# Side-chain replacements in a minibinder against a lipoate--protein ligase

The starting design, an 85-residue minibinder, lay with its third and fourth helices against a largely β-stranded surface of a lipoate--protein ligase from Nitrososphaerota. All structures and binding changes were computed, not measured in the laboratory.

Target sequence, possibly a single domain: MRRFLGGLALSAGTRKCIVYRSERGKTIRLCITVSDGKIAYATFTGDFFGEPAEEFQRLGELLVGLRVDDVDEMMRRIDSFFEKSVTWLAGASPEDFKQALRKILENL

Starting binder: MSKTEKLFAKMEKEVRAESDVKKAFEIFEKYFDEFRKLGLSKKELAELASQMSDLAWDLHKGDEELEELKLEFRDEMQPKIEKVQ

The predicted pose of the binder on its target:
Amino acid sequence: MRRFLGGLALSAGTRKCIVYRSERGKTIRLCITVSDGKIAYATFTGDFFGEPAEEFQRLGELLVGLRVDDVDEMMRRIDSFFEKSVTWLAGASPEDFKQALRKILENL
Amino acid sequence: MSKTEKLFAKMEKEVRAESDVKKAFEIFEKYFDEFRKLGLSKKELAELASQMSDLAWDLHKGDEELEELKLEFRDEMQPKIEKVQ
Repeated sequence: MRRFLGGLALSAGTRKCIVYRSERGKTIRLCITVSDGKIAYATFTGDFFGEPAEEFQRLGELLVGLRVDDVDEMMRRIDSFFEKSVTWLAGASPEDFKQALRKILENL
Repeated sequence: MSKTEKLFAKMEKEVRAESDVKKAFEIFEKYFDEFRKLGLSKKELAELASQMSDLAWDLHKGDEELEELKLEFRDEMQPKIEKVQ
């Protein structure tokens, strides 16, 4: 039997999206789905530049399975991503991604 | 002022005189091709592209097309930046 029983109601979870904007108009859009207190889905998009471009498409996957109250681990995984998987980043900083995450978690 | 700074100032003057956000991005594309000739690193070019988008935000926030144009610009410039070296 699947964890969310009935197949759908909590498979969608509670979905929320925000747009994080700095004073300079930097845009990071973050969408997450929370099911059973855990992140079931997450995606970051925005007007930042970086390589490898495909790794940024997978940034949200690093958060899947984490409890929404395990903020320290989420932040550690984001830091590790920028340290280990990113060759260069421009237009945004790792802190901008972390602030987007803080903002959406505060509004759950 | 460096050559890069002088070129940016020239671009900024043109963009500030432009009321149409689509035309502002056309100006950015034109000047980005000029910046690509200056021997800048990938990150330096990306920071310039980001500053162009910031300028568009400063001048045209509230325009319904702005966010789409910023993303289209990013998608267009990213491959050009990747080709450095």

Binder A46, A49, M77 and I81 gathered around target F49, while salt bridges reached target R21, R24, K26, D47 and E51. Each round modified the template, meaning the best design so far.

## Round 1: D58->E

Binder D58 formed a salt bridge with target R24. With D58->E, the modelled complex seemed about as tightly bound, and the template stayed. The longer glutamate found no steady partner, but binder D54 took over the bridge, perhaps compensating.

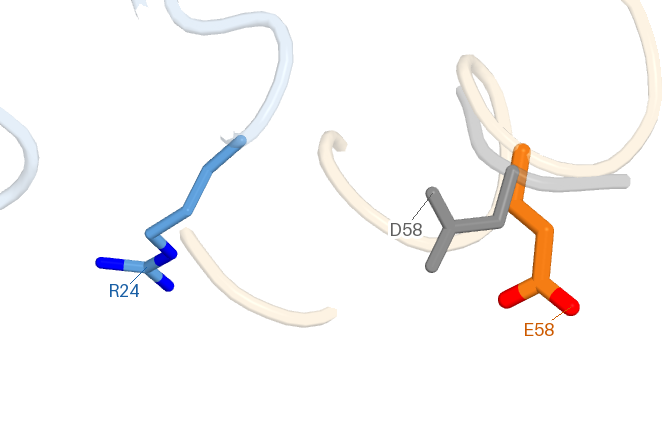
D58->E beside target R24, with the old side chain gray, the new one orange and target residues blue. These views use one predicted model apiece and draw its polar contacts as dashes; some don't hold up in repeat predictions, and the text doesn't count them.

## Round 2: S53->M/K70->F

Binder S53 grazed target D47, while binder K70 bridged to D47 and hydrogen-bonded to target T27 and the G25 backbone. The predicted outcome for target engagement was an improvement, and the pair entered the template. M53 packed against target D47 and F49, and F70 against T27, G46 and D47. Broader nonpolar contact probably outweighed the lost polar bonds, although neither replacement could be credited alone.

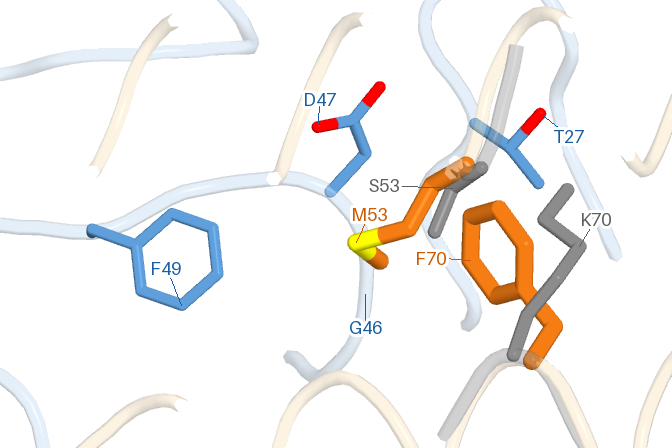
S53->M/K70->F near target T27, G46, D47 and F49, with the old binder laid onto the new pose.

## Round 3: M53->S/M77->I

Both binder methionines touched target F49, and M53 also met D47. The predicted effect was much weaker binding, so the template stood. No reliable pose emerged; shortening two side chains around the same ring may have removed too much packing.

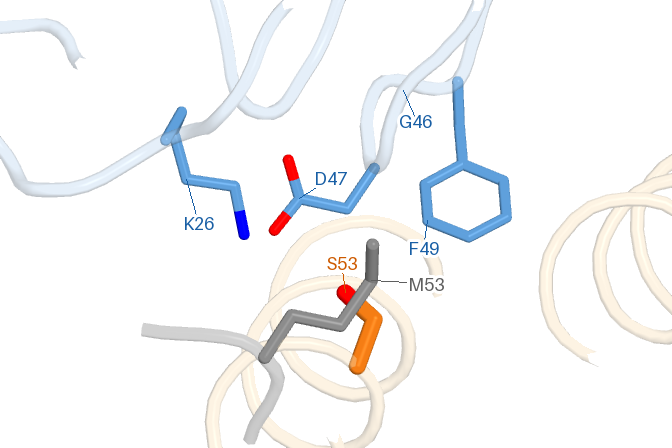
M53->S near target K26, G46, D47 and F49.

## Round 4: E47->M/S50->Q

Binder E47 rested on target A90, and binder S50 hydrogen-bonded to target K26 and D47. The variant lost much of its predicted affinity and was dropped. The model could not place it with confidence. Glutamine may have crowded position 50, but the methionine's part was not separable.

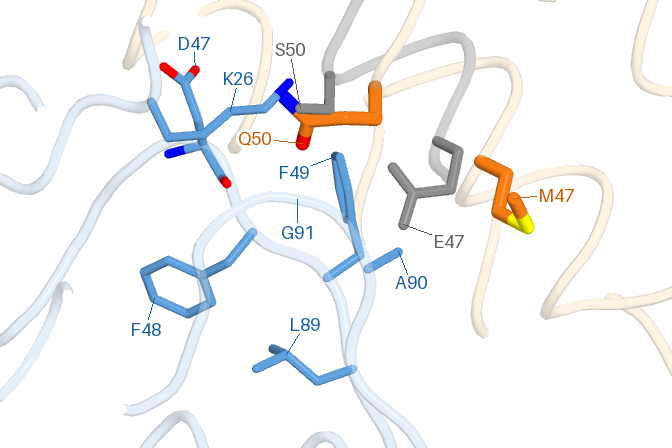
E47->M/S50->Q near target K26, D47, F49 and A90.

## Round 5: S50->D/E82->A

Binder S50 bonded to target K26 and D47, while binder E82 only brushed target A53. Predicted affinity fell far below the template's, and the pair was discarded. D50 gained a salt bridge to target K26 and touched G91; A82 had no steady contact. A carboxylate near target D47 may have cost more than the bridge returned.

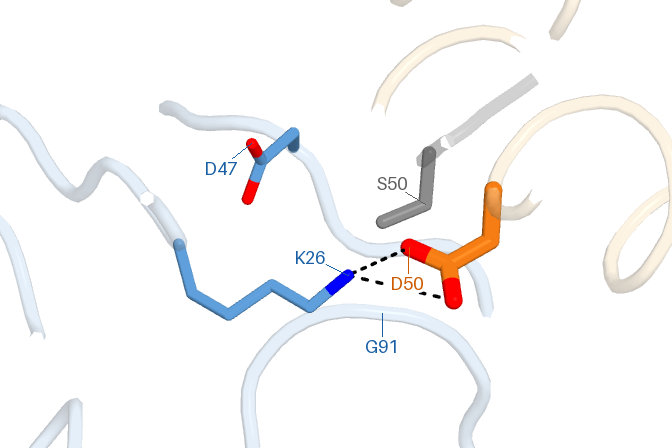
S50->D near target K26, D47 and G91.

## Round 6: R74->H

Binder R74 hydrogen-bonded to the backbone of target G46 and F48 and lay against G46 and F49. With R74->H, the modelled complex seemed far more loosely bound, so arginine stayed. Histidine made the same contacts, and a few shifts elsewhere did not clearly explain the loss.

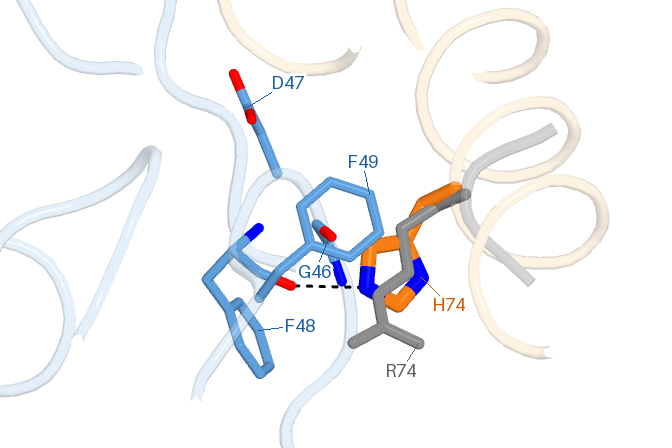
R74->H beside target G46, D47, F48 and F49.

## Round 7: F28->M/S50->V

Binder F28, in the second helix, had no steady target contact, while S50 held its hydrogen bonds to target K26 and D47. Predicted engagement improved, and both replacements were carried forward. V50 packed against target K26, D47, F49 and G91, suggesting that a compact nonpolar group suited this spot. M28 remained off the interface, though an indirect contribution was possible.

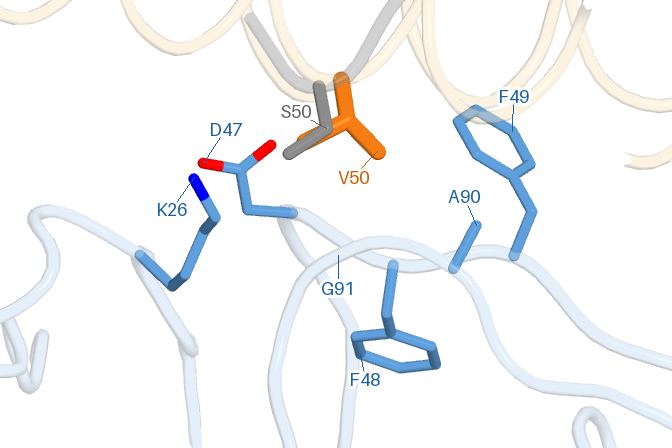
S50->V among target K26, D47, F49 and G91.

## Round 8: E67->Y/F70->Y

Binder E67 bridged to target R29, and binder F70 covered target T27, G46 and D47. Binding was expected to become much weaker, and the template was retained. Y67 only skimmed target T27, and Y70 made no steady contact. The added hydroxyl at position 70 may have fitted poorly, but a salt bridge vanished at the same time.

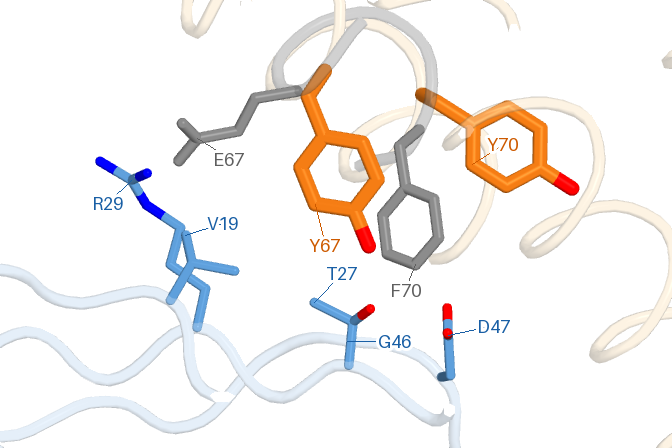
E67->Y/F70->Y near target V19, T27, R29, G46 and D47.

## Round 9: L71->F

Binder L71 touched only target T45. The L71->F variant gained predicted affinity and became the template. The ring spread across target V19, T27, R29, T45 and G46, apparently filling strand surface that leucine had left uncovered. The gain came despite the loss of binder E67's bridge to target R29.

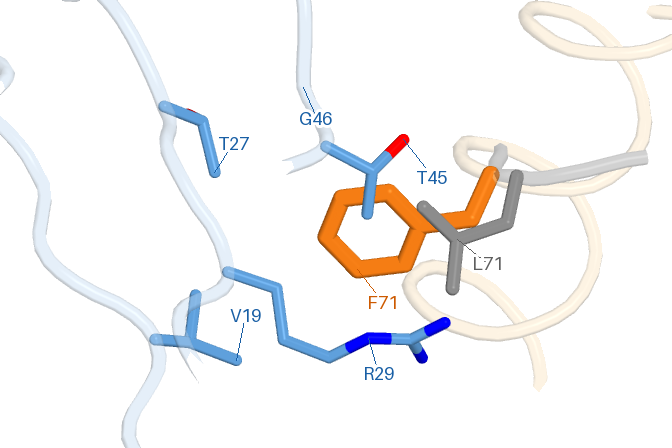
L71->F against target V19, T27, R29, T45 and G46.

## Round 10: M53->L

Binder M53 lay against target D47 and F49. Predicted affinity was essentially retained, and methionine stayed in the template. Leucine kept both contacts, suggesting that nonpolar bulk mattered more here than exact shape.

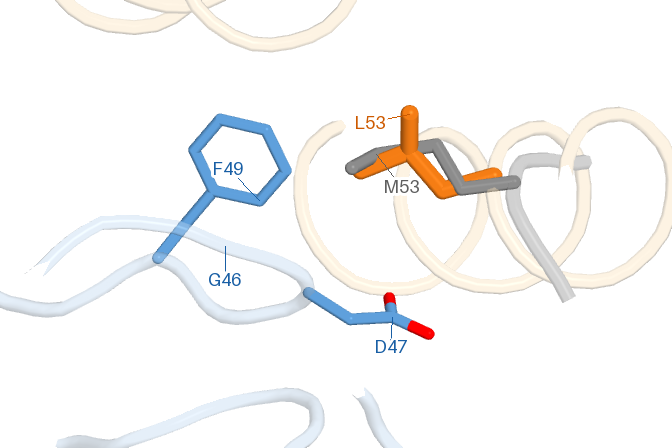
M53->L near target G46, D47 and F49.

## Round 11: K43->E/D54->K

Binder K43 leaned on target W88, and binder D54 bridged to target K26 while sitting near the like-charged D47. With both charges reversed, the modelled complex seemed much more loosely bound, and neither change was kept. E43 had no steady contact, and K54 now met target W88. That distant partner suggested a shifted pose, possibly because target K26 repelled the new lysine.

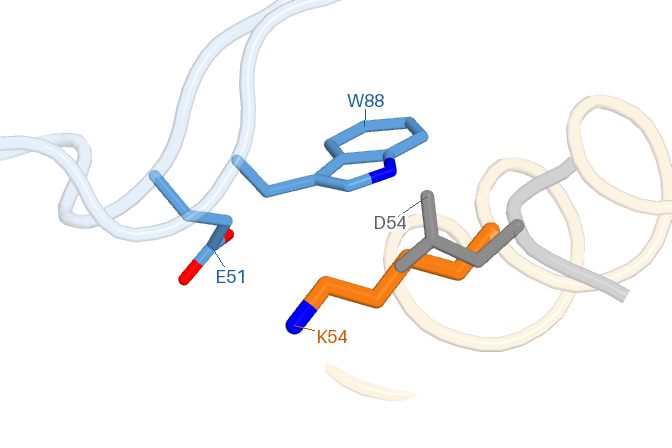
D54->K with target E51 and W88, the old binder laid onto the new pose.

## Round 12: M77->T/I81->F

Binder M77 and I81 both packed against target F49. The computed outcome was a loss of engagement, leaving the template unchanged. F81 still reached the target ring but T77 did not, so the larger residue apparently failed to make up for the shorter, more polar one.

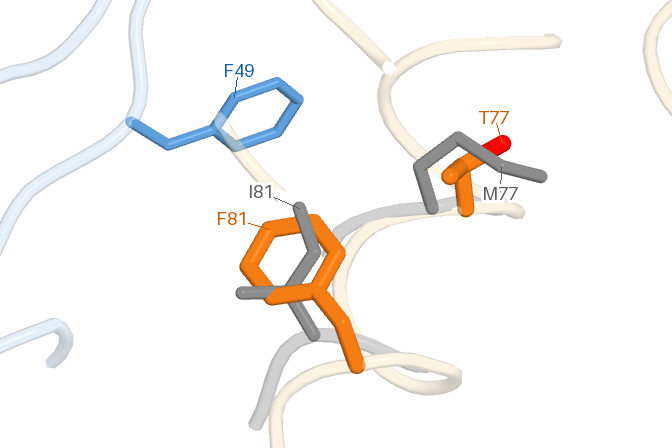
M77->T/I81->F around target F49.

## Round 13: K42->E

Binder K42 formed a salt bridge with target E51. The predicted effect of K42->E was far weaker binding, so lysine remained. No dependable pose was found, consistent with an attractive pair turning into two opposed negative charges.

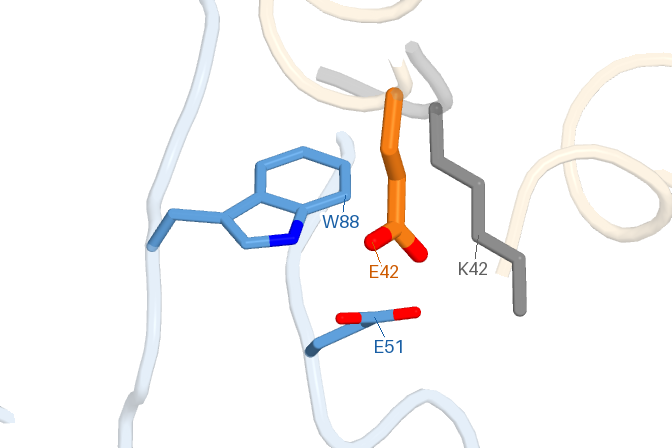
K42->E near target E51 and W88, with the variant laid onto the earlier design's pose.

## Round 14: K43->R

Binder K43 rested on target W88. The K43->R variant roughly kept its predicted affinity and did not displace the template. Arginine held the same contact, plausibly because either long, positive side chain can lie along an indole ring.

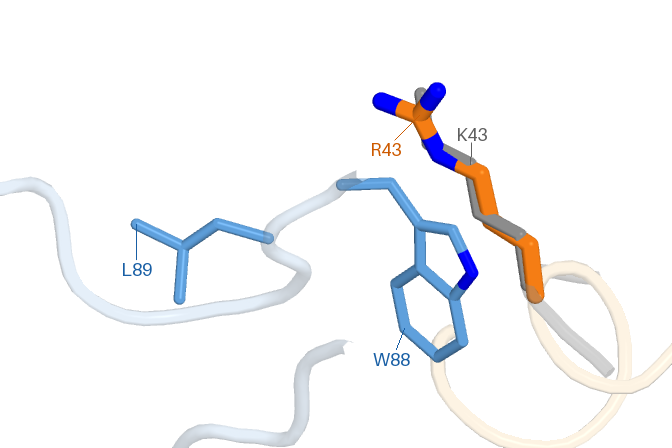
K43->R beside target W88 and L89.

## Round 15: D58->S/F70->L

Binder D58 now bridged to target R21, and binder F70 packed against target T27 and D47. Predicted affinity diminished, and the pair was set aside. S58 had no steady partner, L70 hardly reached target D47, and binder W57 lost target T27. Reduced packing or the missing bridge could each have been responsible.

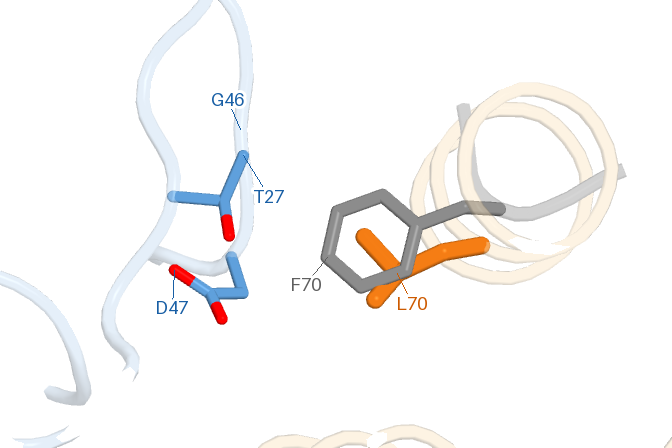
F70->L near target T27, G46 and D47.

## Round 16: D54->S/Q78->R

Binder D54 paired with target K26, and binder Q78 touched target F49. With these replacements, the complex was predicted to be far more loosely bound, and the template stood. The variant had no credible pose. Losing the K26 bridge was a possible cause, as in round 11, but so was the bulky arginine beside F49.

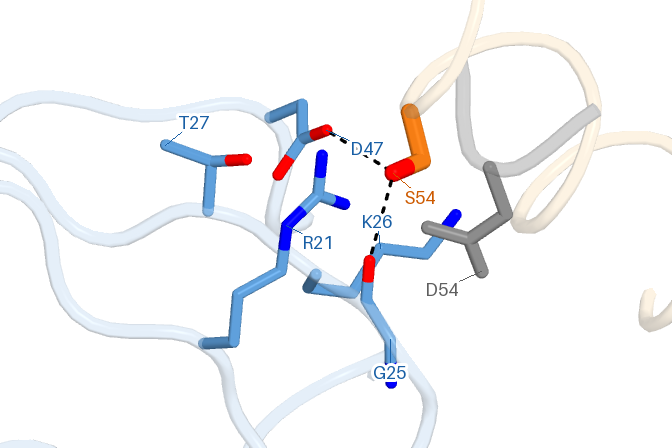
D54->S near target R21, G25, K26, T27 and D47.

## Round 17: E82->K

Binder E82 touched target A53. Predicted engagement showed no real change, and glutamate was retained. Lysine made no steady contact, suggesting that this peripheral position contributed little.

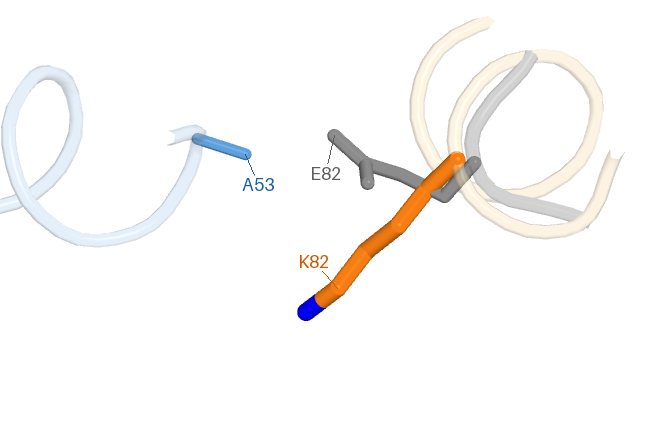
E82->K near target A53.

## The final design and what the target favored

The best design came from round 9 and carried F28->M/S50->V/S53->M/K70->F/L71->F. It had a confidently modelled interface and was predicted to bind far better than the start.

Final binder: MSKTEKLFAKMEKEVRAESDVKKAFEIMEKYFDEFRKLGLSKKELAELAVQMMDLAWDLHKGDEELEELFFEFRDEMQPKIEKVQ

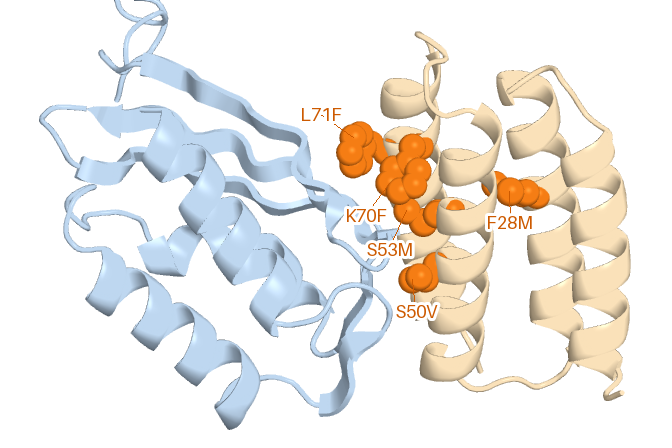
The final complex, with the target pale blue, the binder pale orange and side chains differing from the start as orange spheres.

The predictions favored nonpolar enclosure of target F49 by binder A46, A49, V50, M53, M77 and I81, with valine at 50 and methionine or leucine at 53. They also favored phenylalanines at binder 70 and 71 over the neighboring strand surface around target T27. Only F71 was isolated as a gain.

Around this core, the preferred binder residues were lysine at 42 facing target E51, arginine at 74 along the backbone of target G46 and F48, and lysine or arginine at 43 on target W88. Binder aspartates at 54 and 58 complemented target K26 and R21, although glutamate had been tolerated at 58 in the starting design.

The clearest replacements to avoid were glutamate at binder 42 and histidine at 74. On evidence from pairs alone, the predictions also disfavored glutamine or aspartate at 50, tyrosine or leucine at 70, shorter side chains at 77, and removal of the negative charge at 54.